The target is a DNA-binding XRE family transcriptional regulator from Bacillaceae.

Target sequence: MIKMELTNRELTRVLIAEQGKNLKEFAQHINISQTYLTQILNGNRHPSPTVANKIAKGLNQQIKDIFTIENFTNDNRLNKLQQGGVRIAERSN

Starting nanobody, numbered sequentially: QVQLQESGGGLVQAGGSLRLSCAVSGITVRDYFMYWYRQAPGKQRELVAIILLNGNTHYADSAKGRFTISRDNTKNTVYLQMDNLKPEDTAVYYCNALRGAGNYWGQGTQVTVSS

Computed backbone of the complex, before any changes:
Amino acid sequence: MIKMELTNRELTRVLIAEQGKNLKEFAQHINISQTYLTQILNGNRHPSPTVANKIAKGLNQQIKDIFTIENFTNDNRLNKLQQGGVRIAERSN
Amino acid sequence: QVQLQESGGGLVQAGGSLRLSCAVSGITVRDYFMYWYRQAPGKQRELVAIILLNGNTHYADSAKGRFTISRDNTKNTVYLQMDNLKPEDTAVYYCNALRGAGNYWGQGTQVTVSS
Repeated sequence: MIKMELTNRELTRVLIAEQGKNLKEFAQHINISQTYLTQILNGNRHPSPTVANKIAKGLNQQIKDIFTIENFTNDNRLNKLQQGGVRIAERSN
Repeated sequence: QVQLQESGGGLVQAGGSLRLSCAVSGITVRDYFMYWYRQAPGKQRELVAIILLNGNTHYADSAKGRFTISRDNTKNTVYLQMDNLKPEDTAVYYCNALRGAGNYWGQGTQVTVSS
């Protein structure tokens, strides 16, 4: 099953605040539960592409700019992050 | 290739000021979320400031009112102006560029604030 991971959870919290909404209001705006949104923002849960798209659209962002794909089972993503010539997954991010 | 190079760190007395620079090549700073982070010995790395794609800025509570992030798109450079420095601000400061799968870090610059 494909899951999406936020590139930076602190950035996402900042982007929500820039919409002028608290987490409850933003969750209501994009029609997901506040509990689910909080789990995503704490890193305890990674959304499906459909939910990731709801979040990105609610933030006026493209999904590919604030999410990456979690846990490729068919591909070694740790060795393929070569765009721009640098791989920095080792910073525990 | 992408390179981020921090400079401007050093030793400064409490109450003083420093301006950090992050010179960037291989990407355009305007196209990335740009960050300053810092890490003191024995502590977790923490966010200091963000400049968003639209140019709006955000600061950690410890930095608000004292630090200012900015960017100069013609020099492809991001700055952190640090005023009224305190010993608690002593850390290695890192520049970070992030957008999607693009995630690039500098090597850091040491800031040491003495009392």

All structures and binding outcomes here are computed predictions, with no experiment behind them.

## Round 1: L98H

Does L98H improve complementarity with the target?

Prediction: Yes, binding improves. In CDR3, leucine rests against the target's T7 and N8. With a shift in pose, histidine hydrogen-bonds to T7, suggesting that this polar loop suits a polar partner. L98H joins the baseline.

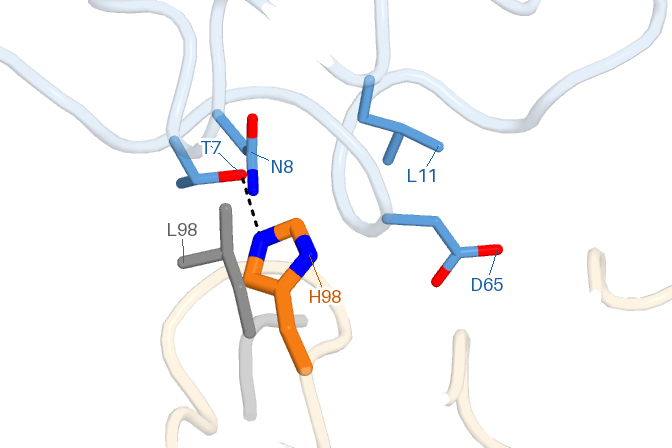
L98H, with the old side chain gray, the new one orange, and target T7, N8, L11 and D65 blue. Throughout, dashed lines are the polar contacts of just the one model drawn; the discussion ignores those that don't recur across predictions.

## Round 2: T28I

How does T28I rate as a modification?

Prediction: Neutral, most likely. Neither side chain at this CDR1 position makes lasting contact with the target, so the baseline stands.

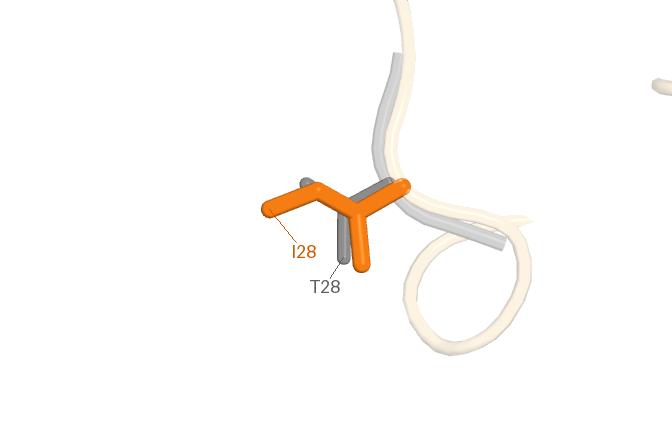
T28I, with no target residue close enough to draw.

## Round 3: L52F

Would swapping in L52F be an upgrade for binding?

Prediction: No, a large downgrade. The CDR2 leucine sits against L15 on a target helix. With phenylalanine, no reliable pose emerges, perhaps because the rigid ring does not fit.

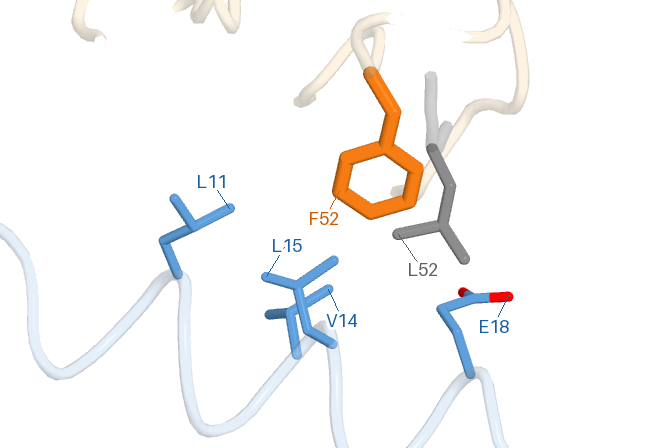
L52F beside target L11, V14, L15 and E18.

## Round 4: I50L

Does I50L disrupt association with the target?

Prediction: No, association is essentially unaffected. The pose moves, but both isomers offer the target's V14 a similar hydrophobic surface from CDR2. Isoleucine stays.

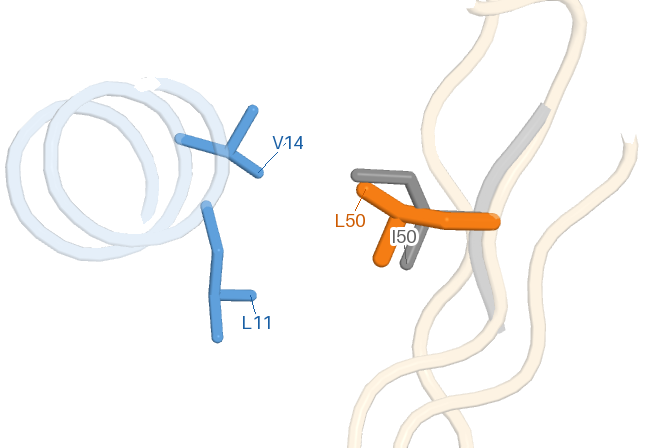
I50L beside target L11 and V14.

## Round 5: F33Y

Does F33Y make for a better fit?

Prediction: No, binding worsens. In CDR1, phenylalanine lies against the target's L11 and I66. Tyrosine keeps L11 and hydrogen-bonds to the target's Q61, but loses I66. Its hydroxyl may be a poor match for this largely hydrophobic patch.

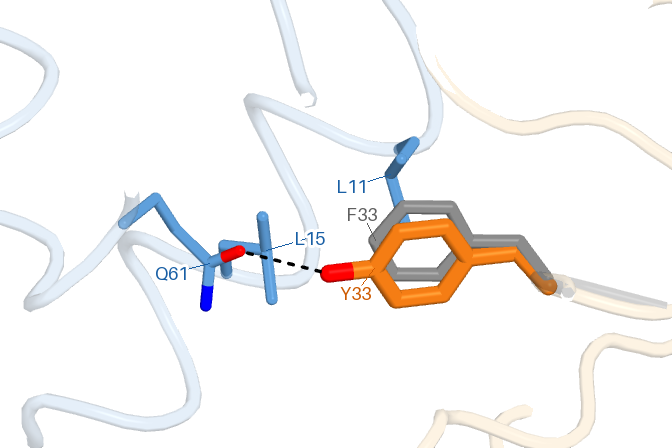
F33Y beside target L11, L15 and Q61.

## Round 6: N56G

What does N56G do for binding?

Prediction: It is most likely harmful. The CDR2 asparagine nestles against the target's E18 and hydrogen-bonds to it. Glycine hardly reaches that glutamate, which probably explains the loss.

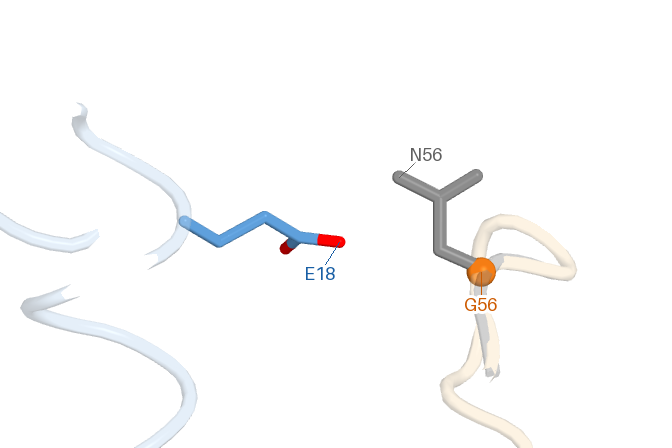
N56G beside target E18.

## Round 7: G100V

Suppose G100V goes in: is that an upgrade?

Prediction: No, a steep downgrade. This CDR3 glycine forms a backbone-to-backbone hydrogen bond with the target's D65. Valine leans on the target's K64 and D65 instead, the pose shifts, and binder F33 loses target I66. A side chain seems to prevent the close approach the bond needs.

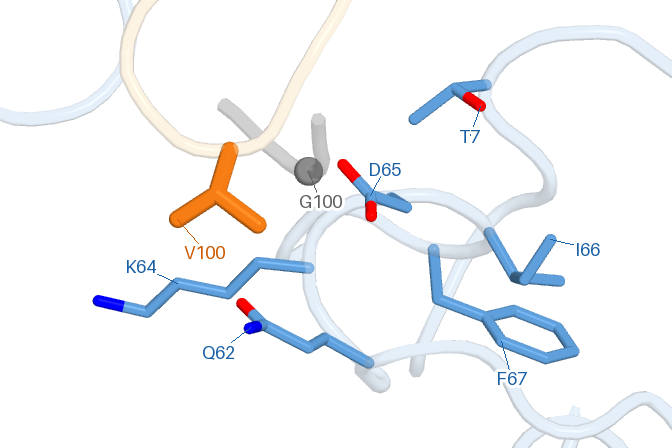
G100V beside target K64, D65 and I66.

## Round 8: L52M

Does L52M interfere with association?

Prediction: Yes, association is disrupted. As the pose shifts, methionine trades the target's L15 for E18, and binder N56 stops packing against E18. Leucine's compact, branched shape appears to suit this helix better.

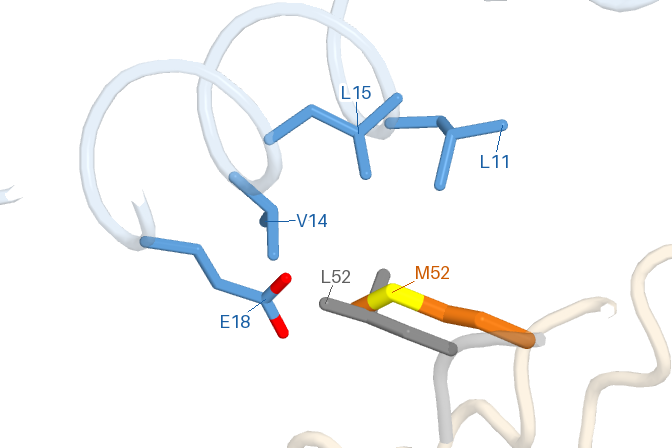
L52M beside target V14, L15 and E18.

## Round 9: R99K

Does R99K improve complementarity?

Prediction: No, binding is about unchanged. The CDR3 arginine forms a salt bridge with the target's D65 but sits near its positive K64. Lysine still touches D65 while shedding both the bridge and the repulsion, which may cancel out. Arginine stays.

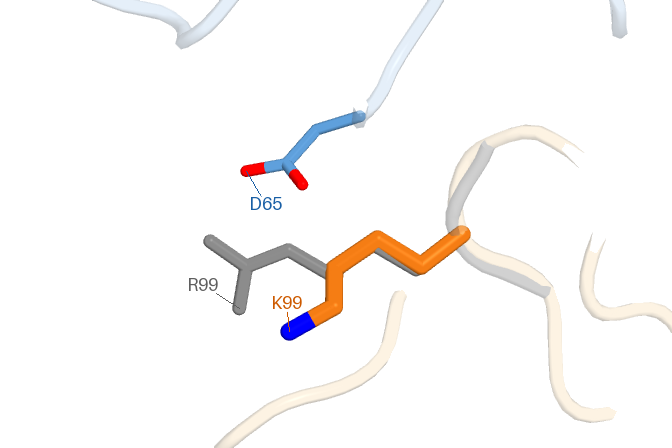
R99K beside target D65.

## Round 10: Y35L

How does Y35L rate?

Prediction: Beneficial, most likely. The smaller leucine gives up the CDR1 tyrosine's hydrogen bond and packing with the target's N8, and the binder resettles. Binder F33 exchanges target I66 for L15, while binder I50 and H98 gain target L11 and N8, respectively. That new packing plausibly outweighs the lost bond. Y35L enters the baseline.

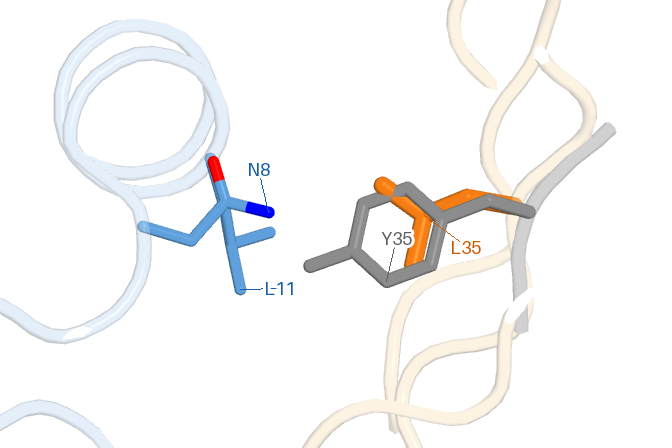
Y35L beside target N8 and L11.

## Round 11: F33W

Would F33W be an upgrade?

Prediction: Yes, an upgrade. Phenylalanine now touches the target's L11 and L15. Tryptophan keeps both and extends to Q61, D65 and I66, apparently covering the patch more fully with its broad ring. Binder H98 also gains target L11, although binder G100 loses a backbone hydrogen bond to target T7. F33W is carried forward.

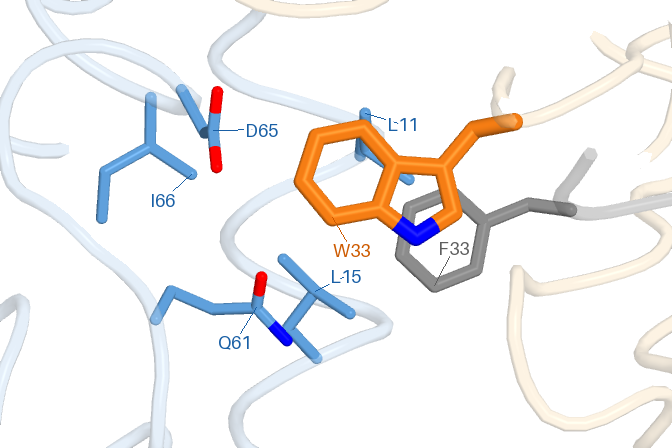
F33W among target L11, L15, Q61, D65 and I66.

## Round 12: A101R

Does A101R disrupt association?

Prediction: No, association is much the same. The CDR3 alanine only grazes the target's T7, K64 and T68. Arginine reaches the target's F72 without evident benefit and is not kept.

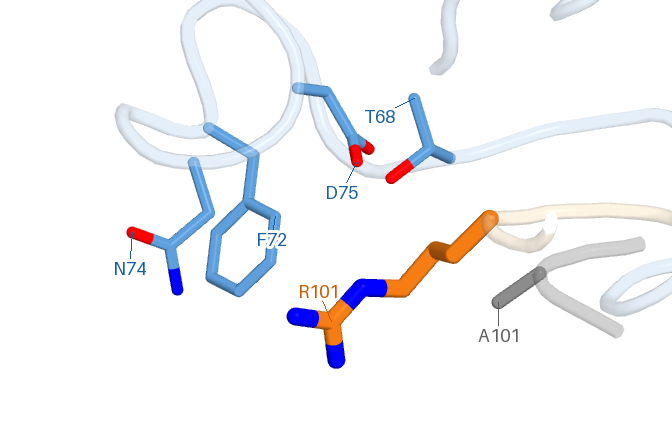
A101R beside target T68, F72, N74 and D75.

## Round 13: L53R + A101K + G102R

Does L53R + A101K + G102R improve the fit?

Prediction: Yes, binding improves. In CDR2, arginine hydrogen-bonds to the target's Q61, which leucine only brushed, and the shifted pose lets binder N54 bond to target E18. In CDR3, K101 remains peripheral and R102, like the glycine, has no stable contact. The new bonds may help, but no single replacement can take the credit. All three join the baseline.

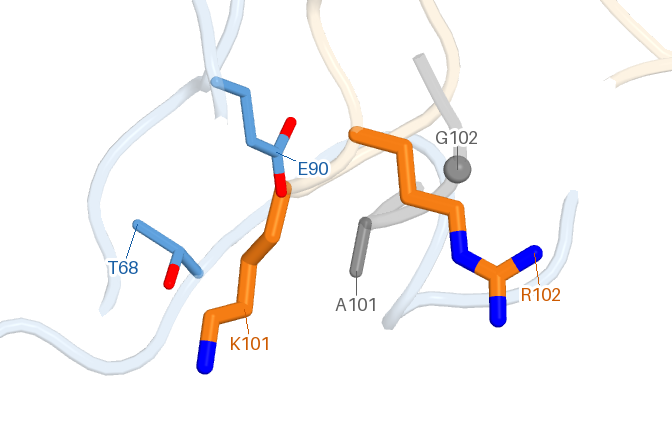
A101K + G102R with target T68 and E90.

## Round 14: N103H

How does N103H rate as a modification?

Prediction: Very harmful, most likely. The CDR3 asparagine just skims the target's E90, and histidine makes no lasting contact. The pose moves and binder N54 loses its bond to target E18, but the contacts hardly explain so large a drop.

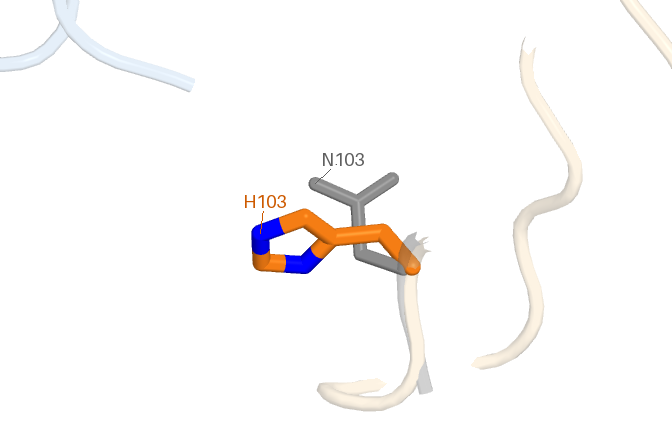
N103H, with no target residue close enough to draw.

## Round 15: N56E + G100L + Y104P

Suppose N56E + G100L + Y104P goes in: is that an upgrade?

Prediction: No, a severe downgrade, with no dependable pose. Glutamate could repel the target's E18, leucine could block the backbone bond to its D65, and proline, replacing a tyrosine at the edge of its E90, could distort CDR3. The causes cannot be separated.

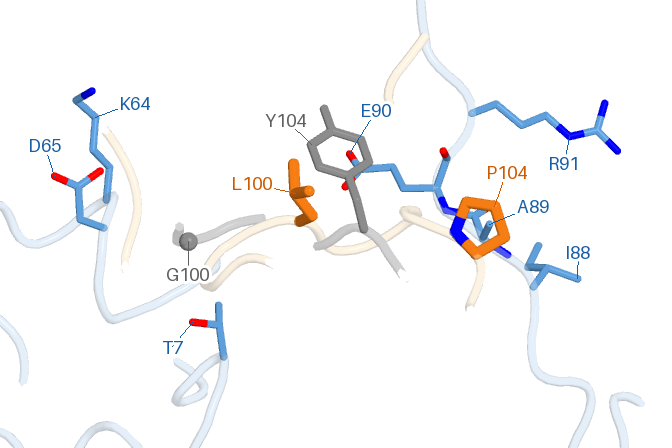
G100L + Y104P with target K64, D65, E90 and R91.

## Round 16: L52H + R53N + H58W

Does L52H + R53N + H58W disrupt association?

Prediction: Yes, badly. Within CDR2, H52 bonds to the target's E18 but abandons L15, N53 loses the bond to Q61, and W58 rests on V14 as histidine did. In the altered pose, binder N54 and N56 both lose their bonds to E18. The combination seems to dismantle this loop's grip.

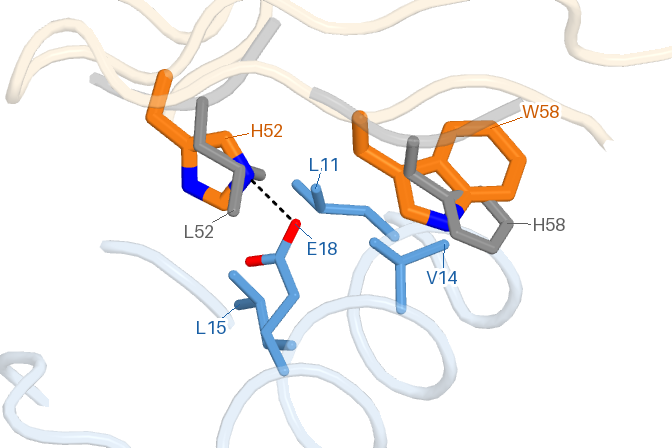
L52H + H58W beside target L11, V14, L15 and E18.

## Round 17: N56R

Does N56R improve complementarity?

Prediction: No, binding holds roughly level. Arginine replaces the hydrogen bond to the target's E18 with a salt bridge, but the pose shifts and binder N54 loses its own bond there. It looks like an even trade, and asparagine stays.

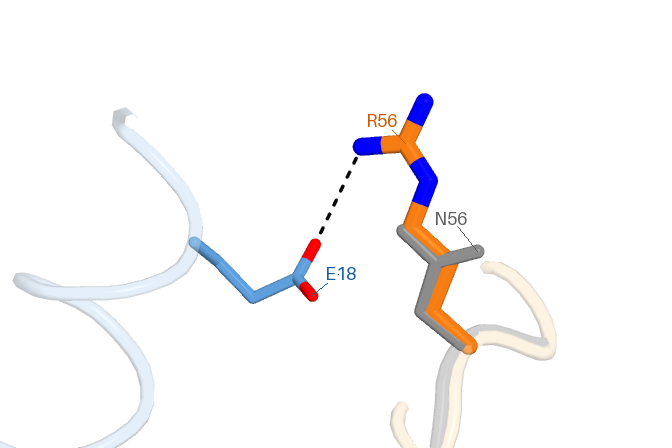
N56R beside target E18.

## Round 18: G100K

What does G100K do for binding?

Prediction: It is most likely very harmful. Glycine's backbone bond to the target's D65 gives way to no trustworthy pose at all. Lysine's charge could complement aspartate, but as with valine, there is probably no room for a side chain.

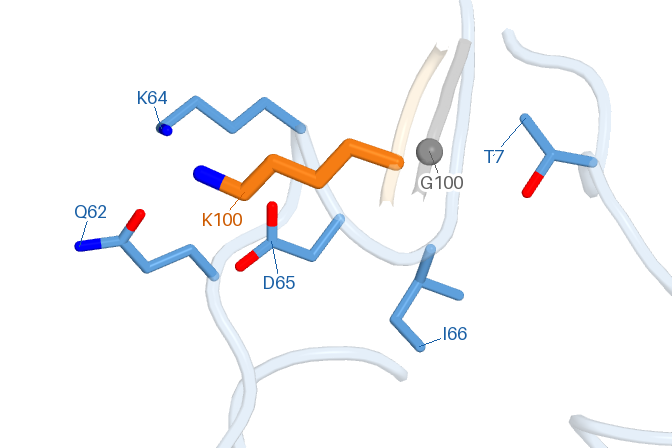
G100K beside target K64, D65 and I66.

## What this target wants

The best design comes from round 13 and carries F33W + Y35L + L53R + L98H + A101K + G102R. It has a confidently modelled interface and is predicted to bind far better than the start.

Final sequence: QVQLQESGGGLVQAGGSLRLSCAVSGITVRDYWMLWYRQAPGKQRELVAIILRNGNTHYADSAKGRFTISRDNTKNTVYLQMDNLKPEDTAVYYCNAHRGKRNYWGQGTQVTVSS

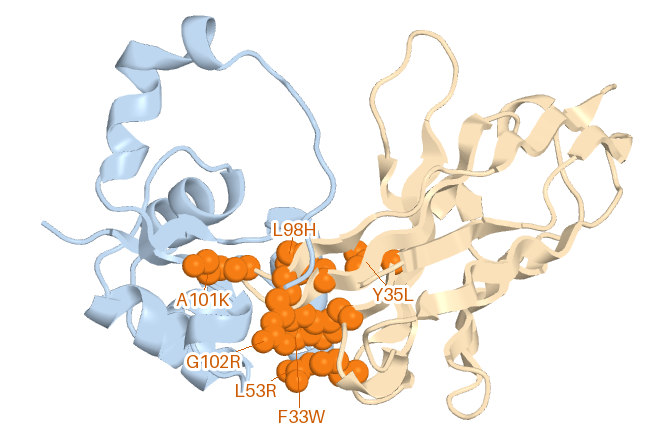
The final complex, with the target pale blue, the binder pale orange and the replaced side chains as orange spheres.

The predictions favor hydrophobic cover for the target's L11, V14, L15 and I66. On the binder, that means a broad tryptophan at 33, leucine at 52, and isoleucine or leucine at 50. Leucine at 35 beats tyrosine, apparently by letting its neighbors settle closer.

Around that core, they favor polar partners: binder H98 for target T7, and binder N54 plus asparagine or arginine at 56 for target E18. Binder R53 bonds to target Q61, though its benefit is never isolated. Against target D65, position 99 accepts arginine or lysine, while 100 calls for glycine and its backbone hydrogen bond.

The models argue against adding a side chain at binder position 100, and against tyrosine at 33, phenylalanine or methionine at 52, glycine at 56 and histidine at 103.